The starting design is a nanobody that lays its CDR3 loop along a strand of the target, a bacterial dinitrogenase iron-molybdenum cofactor biosynthesis domain-containing protein.

Target sequence: MKIAVASQNRKEITGHTGRCRKFWIYSIENDAIAGKEMLELPKEQSFHDSSPWEPSPLDQVQVLIAGGMGTGLARRLQQKNIQAVLTKETDPDQAVKDFLNGTLKTEPFEPHEHGHKHP

Starting nanobody: EVQLVESGGGVVQPGGSLRLSCAASGFFFRYHNMYWYRQAAGIERELIASILHDGTTDYVDSVKGRFTISRDNSENTMYLQMNSLRAEDTGLYYCARSFILGLPDDEDFLYWGQGTLVTVSS

The two are predicted to dock like this:
């Protein structure tokens, strides 16, 4: 099993996944982390800048963990049979451990991806 | 390649029992929240029971104390034990899996089985 964690700064889980191009890819064996690699997508292959019909290196994963995601991206992941997980956890390693243990606290999707705070 | 196959439906008298099974394949069953829905004729599907990937269960009031949801991750199978069946329990019973952790109320983000028919009649 492989789990992707959106991490644009390579240190923390990214809060806005649509333009994220950097992902930690965790390889899972026997319910534990067996490996961790950085995947960097080309600029045109971010979720914002790509078609849902195009192959992606992220197609290899079964789970995507992020800090924020809109319903449009969630539907694309659903079409690819990738489980979406939103969390306030900021440490990628801890988020994956908590997911595997069933203890990761999850967040609802954001109502609006455009982020305007005005009425 | 993802499949959810319900079984164990049938005809039973009021007060009787049935056990439904949902056999899963094509995904890592252990890490998914699983649900039972039912649909009576002419009515929208309704959520009746949930079992999260951590084993936490919940039920709607109309089935609480009568129905028991469970899962066997080694067999990739979810179950619904239905006791003290009533005529209003008649309908198609669907298993469903979540694509999204933490959104149990959004049916658009569920993968559905084909359903198994339960008929409660005298």

Residues are numbered sequentially along each chain, not by an antibody scheme. Binder Phe99 and Leu101 form backbone hydrogen bonds with target Ala84, while binder Asp108 and Phe109 meet the helix carrying target Arg75. In CDR1, Tyr31 rests against target Met1, Phe99 and Leu100, and Arg30 forms a salt bridge with target Asp31.

All structures here are computed, so every effect on binding is a prediction, not a measurement. Each mutant is compared with the parent sequence, the best design up to that point.

## F99N

Besides pairing with the strand, binder Phe99 leans on target Gln78. Replacing it through F99N brings a large predicted loss. The mutant has no reliable placement on the target, which suggests that the aromatic ring helps seat this version of CDR3.

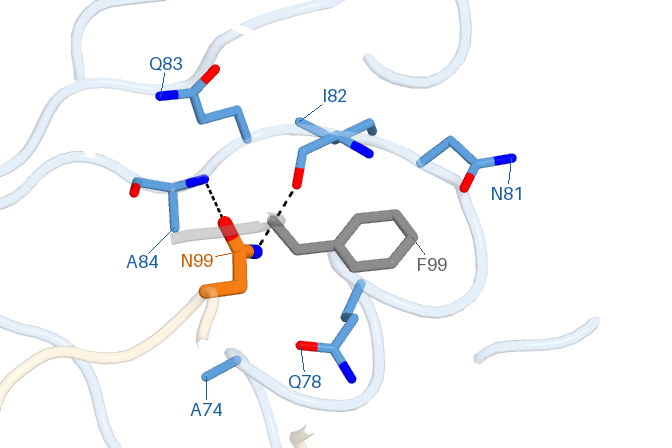
F99N near target Gln78, Ile82 and Ala84, with the old side chain gray, the new one orange and target residues blue. Dashes in these pictures mark polar contacts in a single prediction; the text follows the consensus of the predictions, so the two can differ.

## H32L/S98N

H32L/S98N changes a CDR1 histidine and a CDR3 serine that both graze target Gln83. The predicted effect is negative. No dependable pose emerges, and such light original contacts do not explain why.

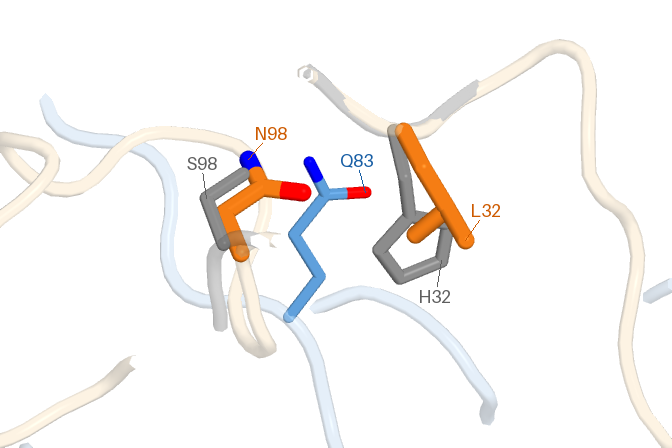
H32L/S98N beside target Gln83, with the mutant laid onto the earlier design's pose.

## Y31M/F109T

Binder Tyr31 combines hydrophobic packing with a hydrogen bond to target Asp31, and binder Phe109 covers target Ala74 and Arg75. Y31M/F109T is predicted to impair binding. The pose becomes uncertain, plausibly because aromatic surface disappears from separate parts of the interface.

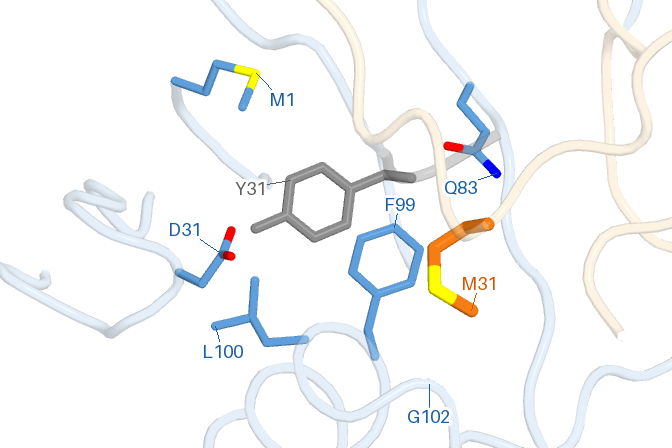
Y31M among target Met1, Asp31, Phe99 and Leu100.

## H32Y

H32Y puts a larger ring where binder His32 brushes target Gln83. The result is a predicted loss. Without a trustworthy pose the cause stays open, and the starting design remains the parent sequence.

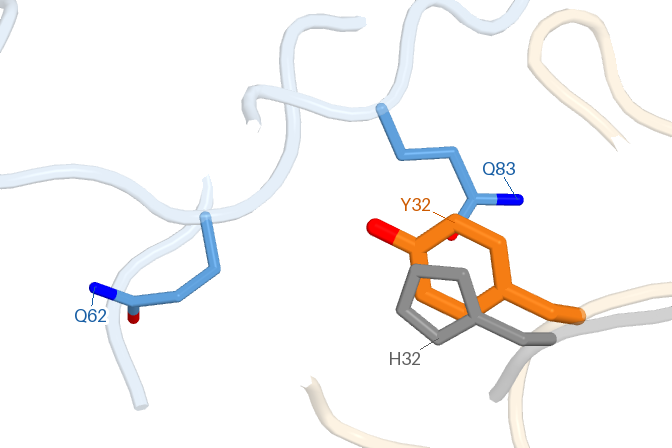
H32Y near target Gln62 and Gln83.

## R97Y/F99N/L103F

In CDR3, Arg97 hydrogen-bonds to target Asn81, Phe99 meets target Gln78, and Leu103 meets target Phe109. Together, R97Y/F99N/L103F give a predicted gain and are carried forward.

Asn99 keeps the old contacts and adds a hydrogen bond to the backbone of target Ile82, while binder Tyr111 now packs against target Gln78 and bonds to its backbone. Tyr97 and Phe103 only skim their predecessors' partners. The new hydrogen bonds may account for the gain, but F99N alone is strongly unfavorable, so its value appears to depend on the accompanying edits.

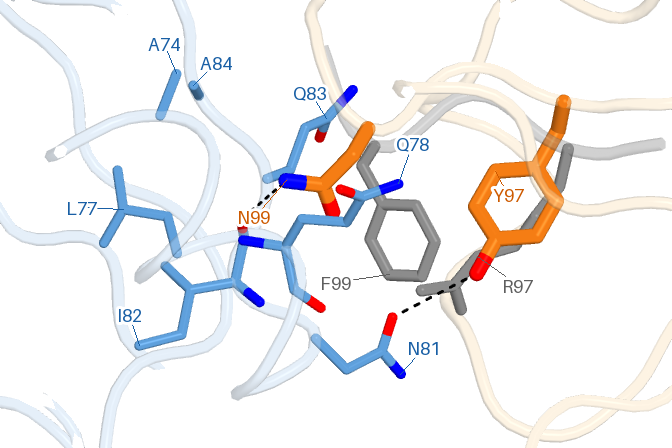
R97Y and F99N with target Gln78, Asn81, Ile82 and Ala84.

## H53N

His53 in CDR2 lies against target Gly102. H53N is predicted to improve binding and joins the parent sequence. The smaller Asn53 makes only glancing contact with target Phe99 and Gly102, and the pose shifts. Binder Leu101 gains backbone pairing with target Leu86, binder Phe103 reaches target Ala74 and Ala84, and binder Ile100 leaves target Phe109. Trimming CDR2 may let CDR3 settle more fully along the strand.

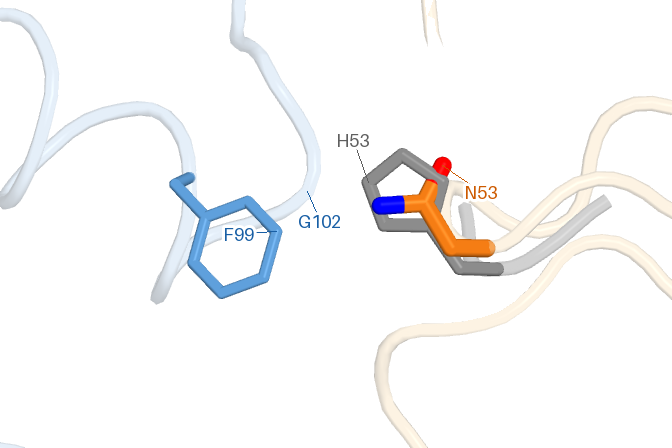
H53N beside target Phe99 and Gly102.

## R30A/I100L/L101W

Binder Arg30 pairs with target Asp31, Ile100 grazes target Ala84, and Leu101 nestles among target Val85, Phe99 and Thr106. The predicted effect of R30A/I100L/L101W is strongly negative. No convincing pose remains. Alanine cannot form the salt bridge, and tryptophan may be too bulky for the leucine's site.

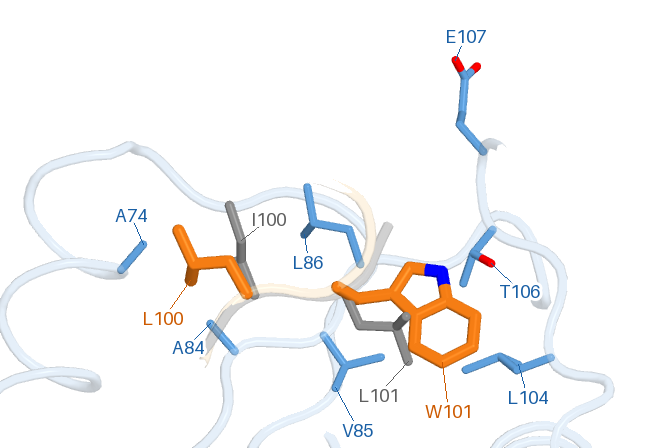
I100L and L101W near target Ala84, Val85, Leu86 and Thr106, with the mutant laid onto the earlier design's pose.

## S50D/Y111R

Binder Ser50 has no steady partner on the target, whereas Tyr111 holds target Gln78 through packing and a hydrogen bond. S50D/Y111R produces a large predicted loss. The complex cannot be modeled with confidence; losing the tyrosine ring is a plausible cause, though the new charge in CDR2 may also matter.

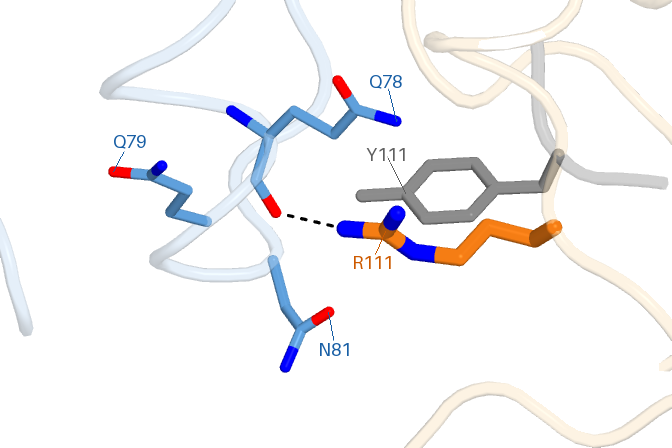
Y111R near target Gln78, Gln79 and Asn81.

## R30H/L110Q/Y111D

R30H/L110Q/Y111D alters the arginine paired with target Asp31, a leucine that brushes target Gln78, and the tyrosine bonded to that glutamine. It is predicted to impair binding severely. The binder's position is unresolved, perhaps because histidine is a poor salt-bridge partner and aspartate lacks tyrosine's reach and packing surface.

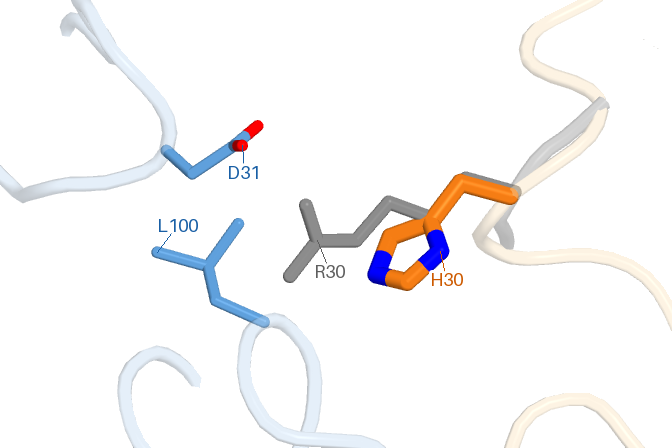
R30H near target Asp31 and Leu100, with the mutant laid onto the earlier design's pose.

## F28Y/Y31M

In CDR1, Phe28 covers target Met1 and Gln62, while Tyr31 spans target Met1, Phe99, Leu100 and Asp31. F28Y/Y31M leads to a predicted loss. In a shifted pose, Tyr28 loses Gln62, and Met31 gives up both Met1 and the hydrogen bond to Asp31. Methionine seems to preserve only part of tyrosine's hydrophobic role, although either edit could carry the cost.

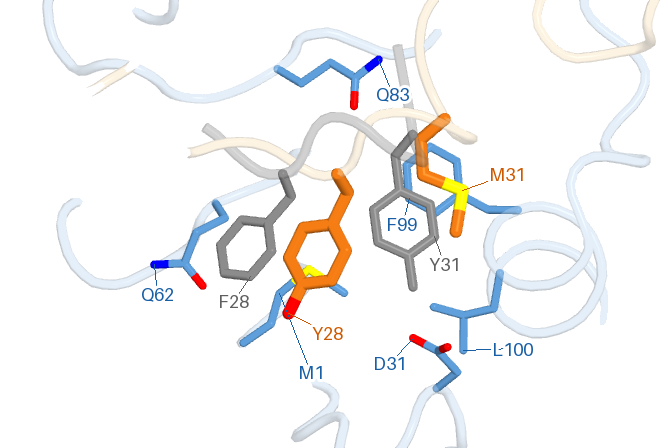
F28Y/Y31M among target Met1, Asp31, Gln62, Phe99 and Leu100.

## L52M/L101I

Binder Leu52 just reaches target Pro108, and Leu101 sits against target Val85, Phe99 and Thr106. For L52M/L101I the predicted loss is large. Ile101 retains the backbone pairing but loses target Phe99, Met52 has no steady contact, and the pose shifts, with binder Phe103 leaving target Ala84. Branching closer to the backbone may make isoleucine a poorer fit, though that edit is not tested alone.

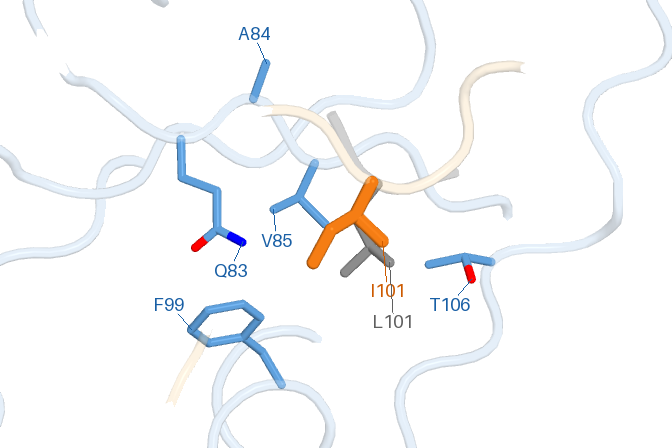
L101I among target Ala84, Val85, Phe99 and Thr106.

## F28L/G102K

Binder Phe28 contacts target Met1 and Gln62, and binder Gly102 passes close to target Leu86 and Thr106. F28L/G102K has a strongly negative predicted effect. With no reliable pose, the reason is conjecture: lysine may crowd the strand or restrict the loop's turn, while leucine offers less surface than phenylalanine.

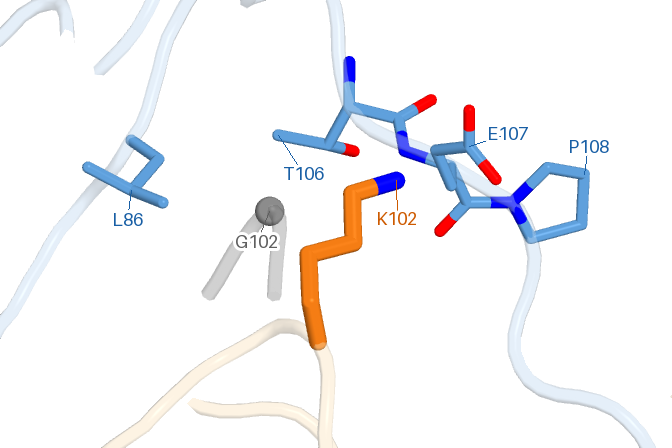
G102K near target Leu86 and Thr106, with the mutant laid onto the earlier design's pose.

## D54S/L110N

Binder Asp54 and Leu110 lightly touch target Gly102 and Gln78, respectively. D54S/L110N yields a predicted gain, and both edits are kept. Ser54 fits more closely against target Gly102, Asn110 stays peripheral, and binder Tyr111 adds a hydrogen bond to target Asn81. A small neutral residue may approach the target loop more easily than a strongly hydrated carboxylate, but the credit cannot be divided.

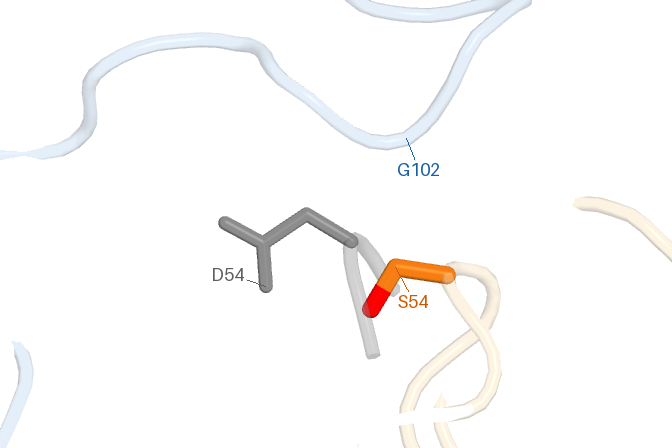
D54S beside target Gly102.

## N53F/D108T

Binder Asn53 skims target Phe99 and Gly102, and Asp108 now only grazes target Arg75 and Gln78. N53F/D108T is predicted to impair binding. Yet Phe53 packs against both of the asparagine's neighbors, and Thr108 hydrogen-bonds to Arg75. Target Gln83 loses a hydrogen bond to binder His32 and gains one to the backbone of binder Tyr31. These contacts do not explain the loss, though it fits the earlier preference for a smaller residue at position 53.

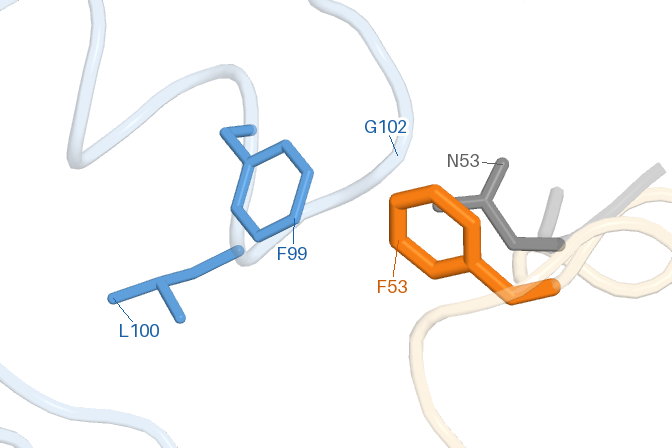
N53F near target Phe99, Leu100 and Gly102.

## H32Y/Y97R

Binder His32 now packs against and hydrogen-bonds to target Gln83, while Tyr97 scarcely reaches target Asn81. The predicted effect of H32Y/Y97R is positive, making this mutant the parent sequence. The restored Arg97 hydrogen-bonds to Asn81 as binder Tyr111 ceases to, and Tyr32 keeps only the packing against Gln83. Since H32Y alone is unfavorable in the starting design, either arginine supplies the gain or the remodeled interface now suits tyrosine.

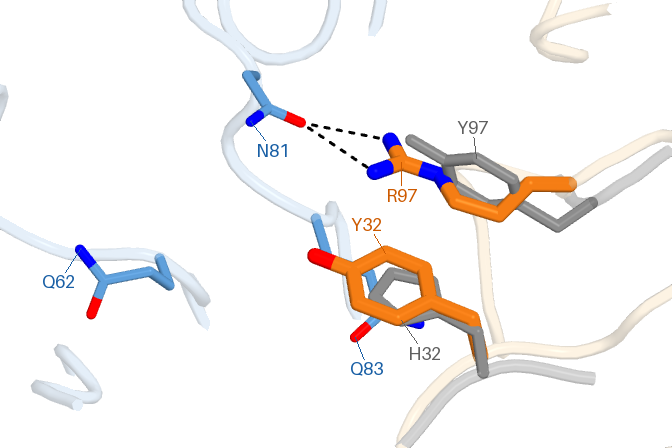
H32Y/Y97R with target Gln62, Asn81 and Gln83.

## F28A/R30K/D108L

F28A/R30K/D108L changes the ring over target Met1 and Gln62, the arginine at target Asp31, and the aspartate near target Arg75. A large predicted loss follows. Lys30 keeps the salt bridge and Leu108 lies against Arg75, but Ala28 hardly reaches Met1, and binder Phe103 loses target Met69, Ala74 and Ala84. Weaker aromatic packing in both loops is the likely cost.

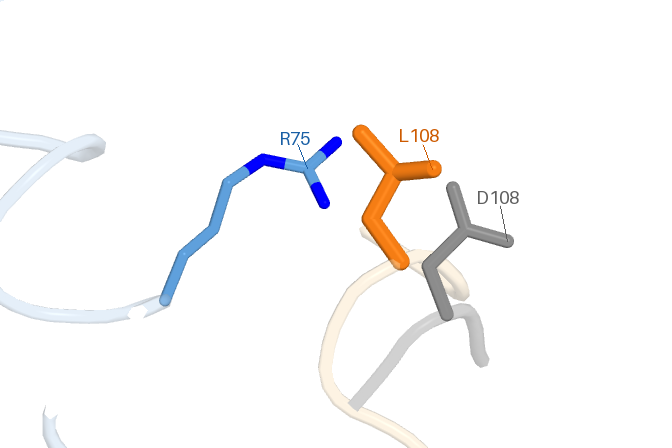
D108L beside target Arg75.

## F103L

Binder Phe103 occupies a hydrophobic patch formed by target Met69, Ala74, Ala84 and Leu86. F103L, which restores the starting residue, is predicted to impair binding greatly. Leu103 finds no lasting contact with the target. This single edit isolates the ring's importance, suggesting that leucine is too small to span the patch.

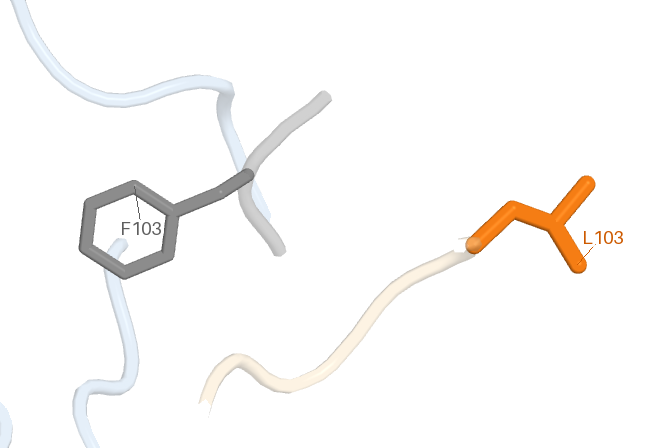
F103L, with the old binder laid onto the new pose and no target residue close enough to draw.

## R30K/F103L

R30K/F103L combines the same edit at the hydrophobic patch with replacement of the arginine at target Asp31. The predicted effect is negative. Lys30 retains the salt bridge, but Leu103 is again disengaged, and binder Leu101 loses its backbone pairing with target Leu86. New contacts from binder Ile100 to target Phe109 and from binder Asn110 to target Gln78 may explain why the loss is milder than with F103L alone.

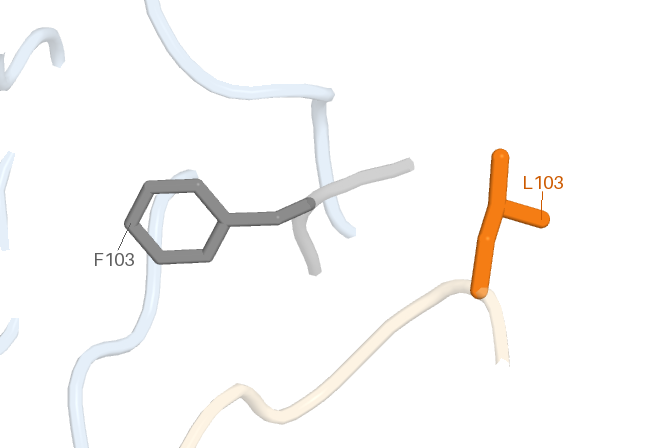
The F103L edit of R30K/F103L, with the old binder laid onto the new pose and no target residue near enough to draw.

## What the target favors

The best design is the parent sequence established by H32Y/Y97R. It differs from the start by H32Y/H53N/D54S/F99N/L103F/L110N, with a large predicted gain and a confidently modeled interface.

Final nanobody: EVQLVESGGGVVQPGGSLRLSCAASGFFFRYYNMYWYRQAAGIERELIASILNSGTTDYVDSVKGRFTISRDNSENTMYLQMNSLRAEDTGLYYCARSNILGFPDDEDFNYWGQGTLVTVSS

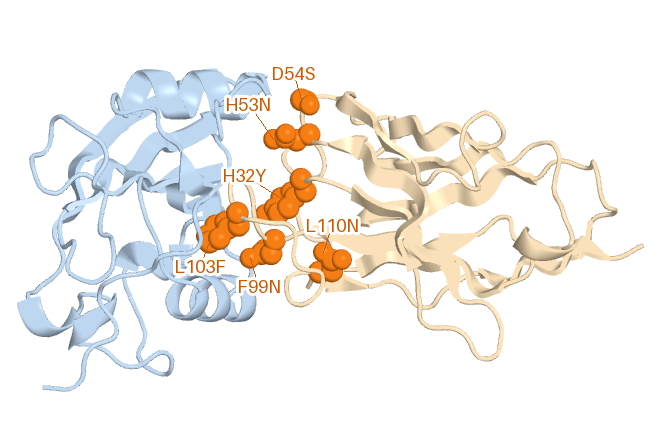
The final complex, with the target pale blue, the binder pale orange and side chains that differ from the start as orange spheres.

The predictions favor a CDR3 that pairs its backbone with target Ala84 and Leu86 and fills the hydrophobic surfaces alongside, using leucine at binder position 101 and, most clearly, phenylalanine at 103. Around this core, binder Arg97 bonds to target Asn81, Asn99 bonds to the backbone of target Ile82, and the binder's Phe109 and Tyr111 rings cover the helix at target Gln78. In CDR1, the favored pattern is Phe28 and Tyr31 over target Met1, with a positive charge at position 30 facing target Asp31. Small, neutral polar residues suit CDR2 positions 53 and 54.

The predictions disfavor removing those aromatic rings, reshaping binder Leu101 or putting a long side chain at binder Gly102, although most of this evidence comes from combined edits. They also caution against judging an edit in only one setting: F99N and H32Y each give a predicted loss alone in the starting design, yet both belong to the best one.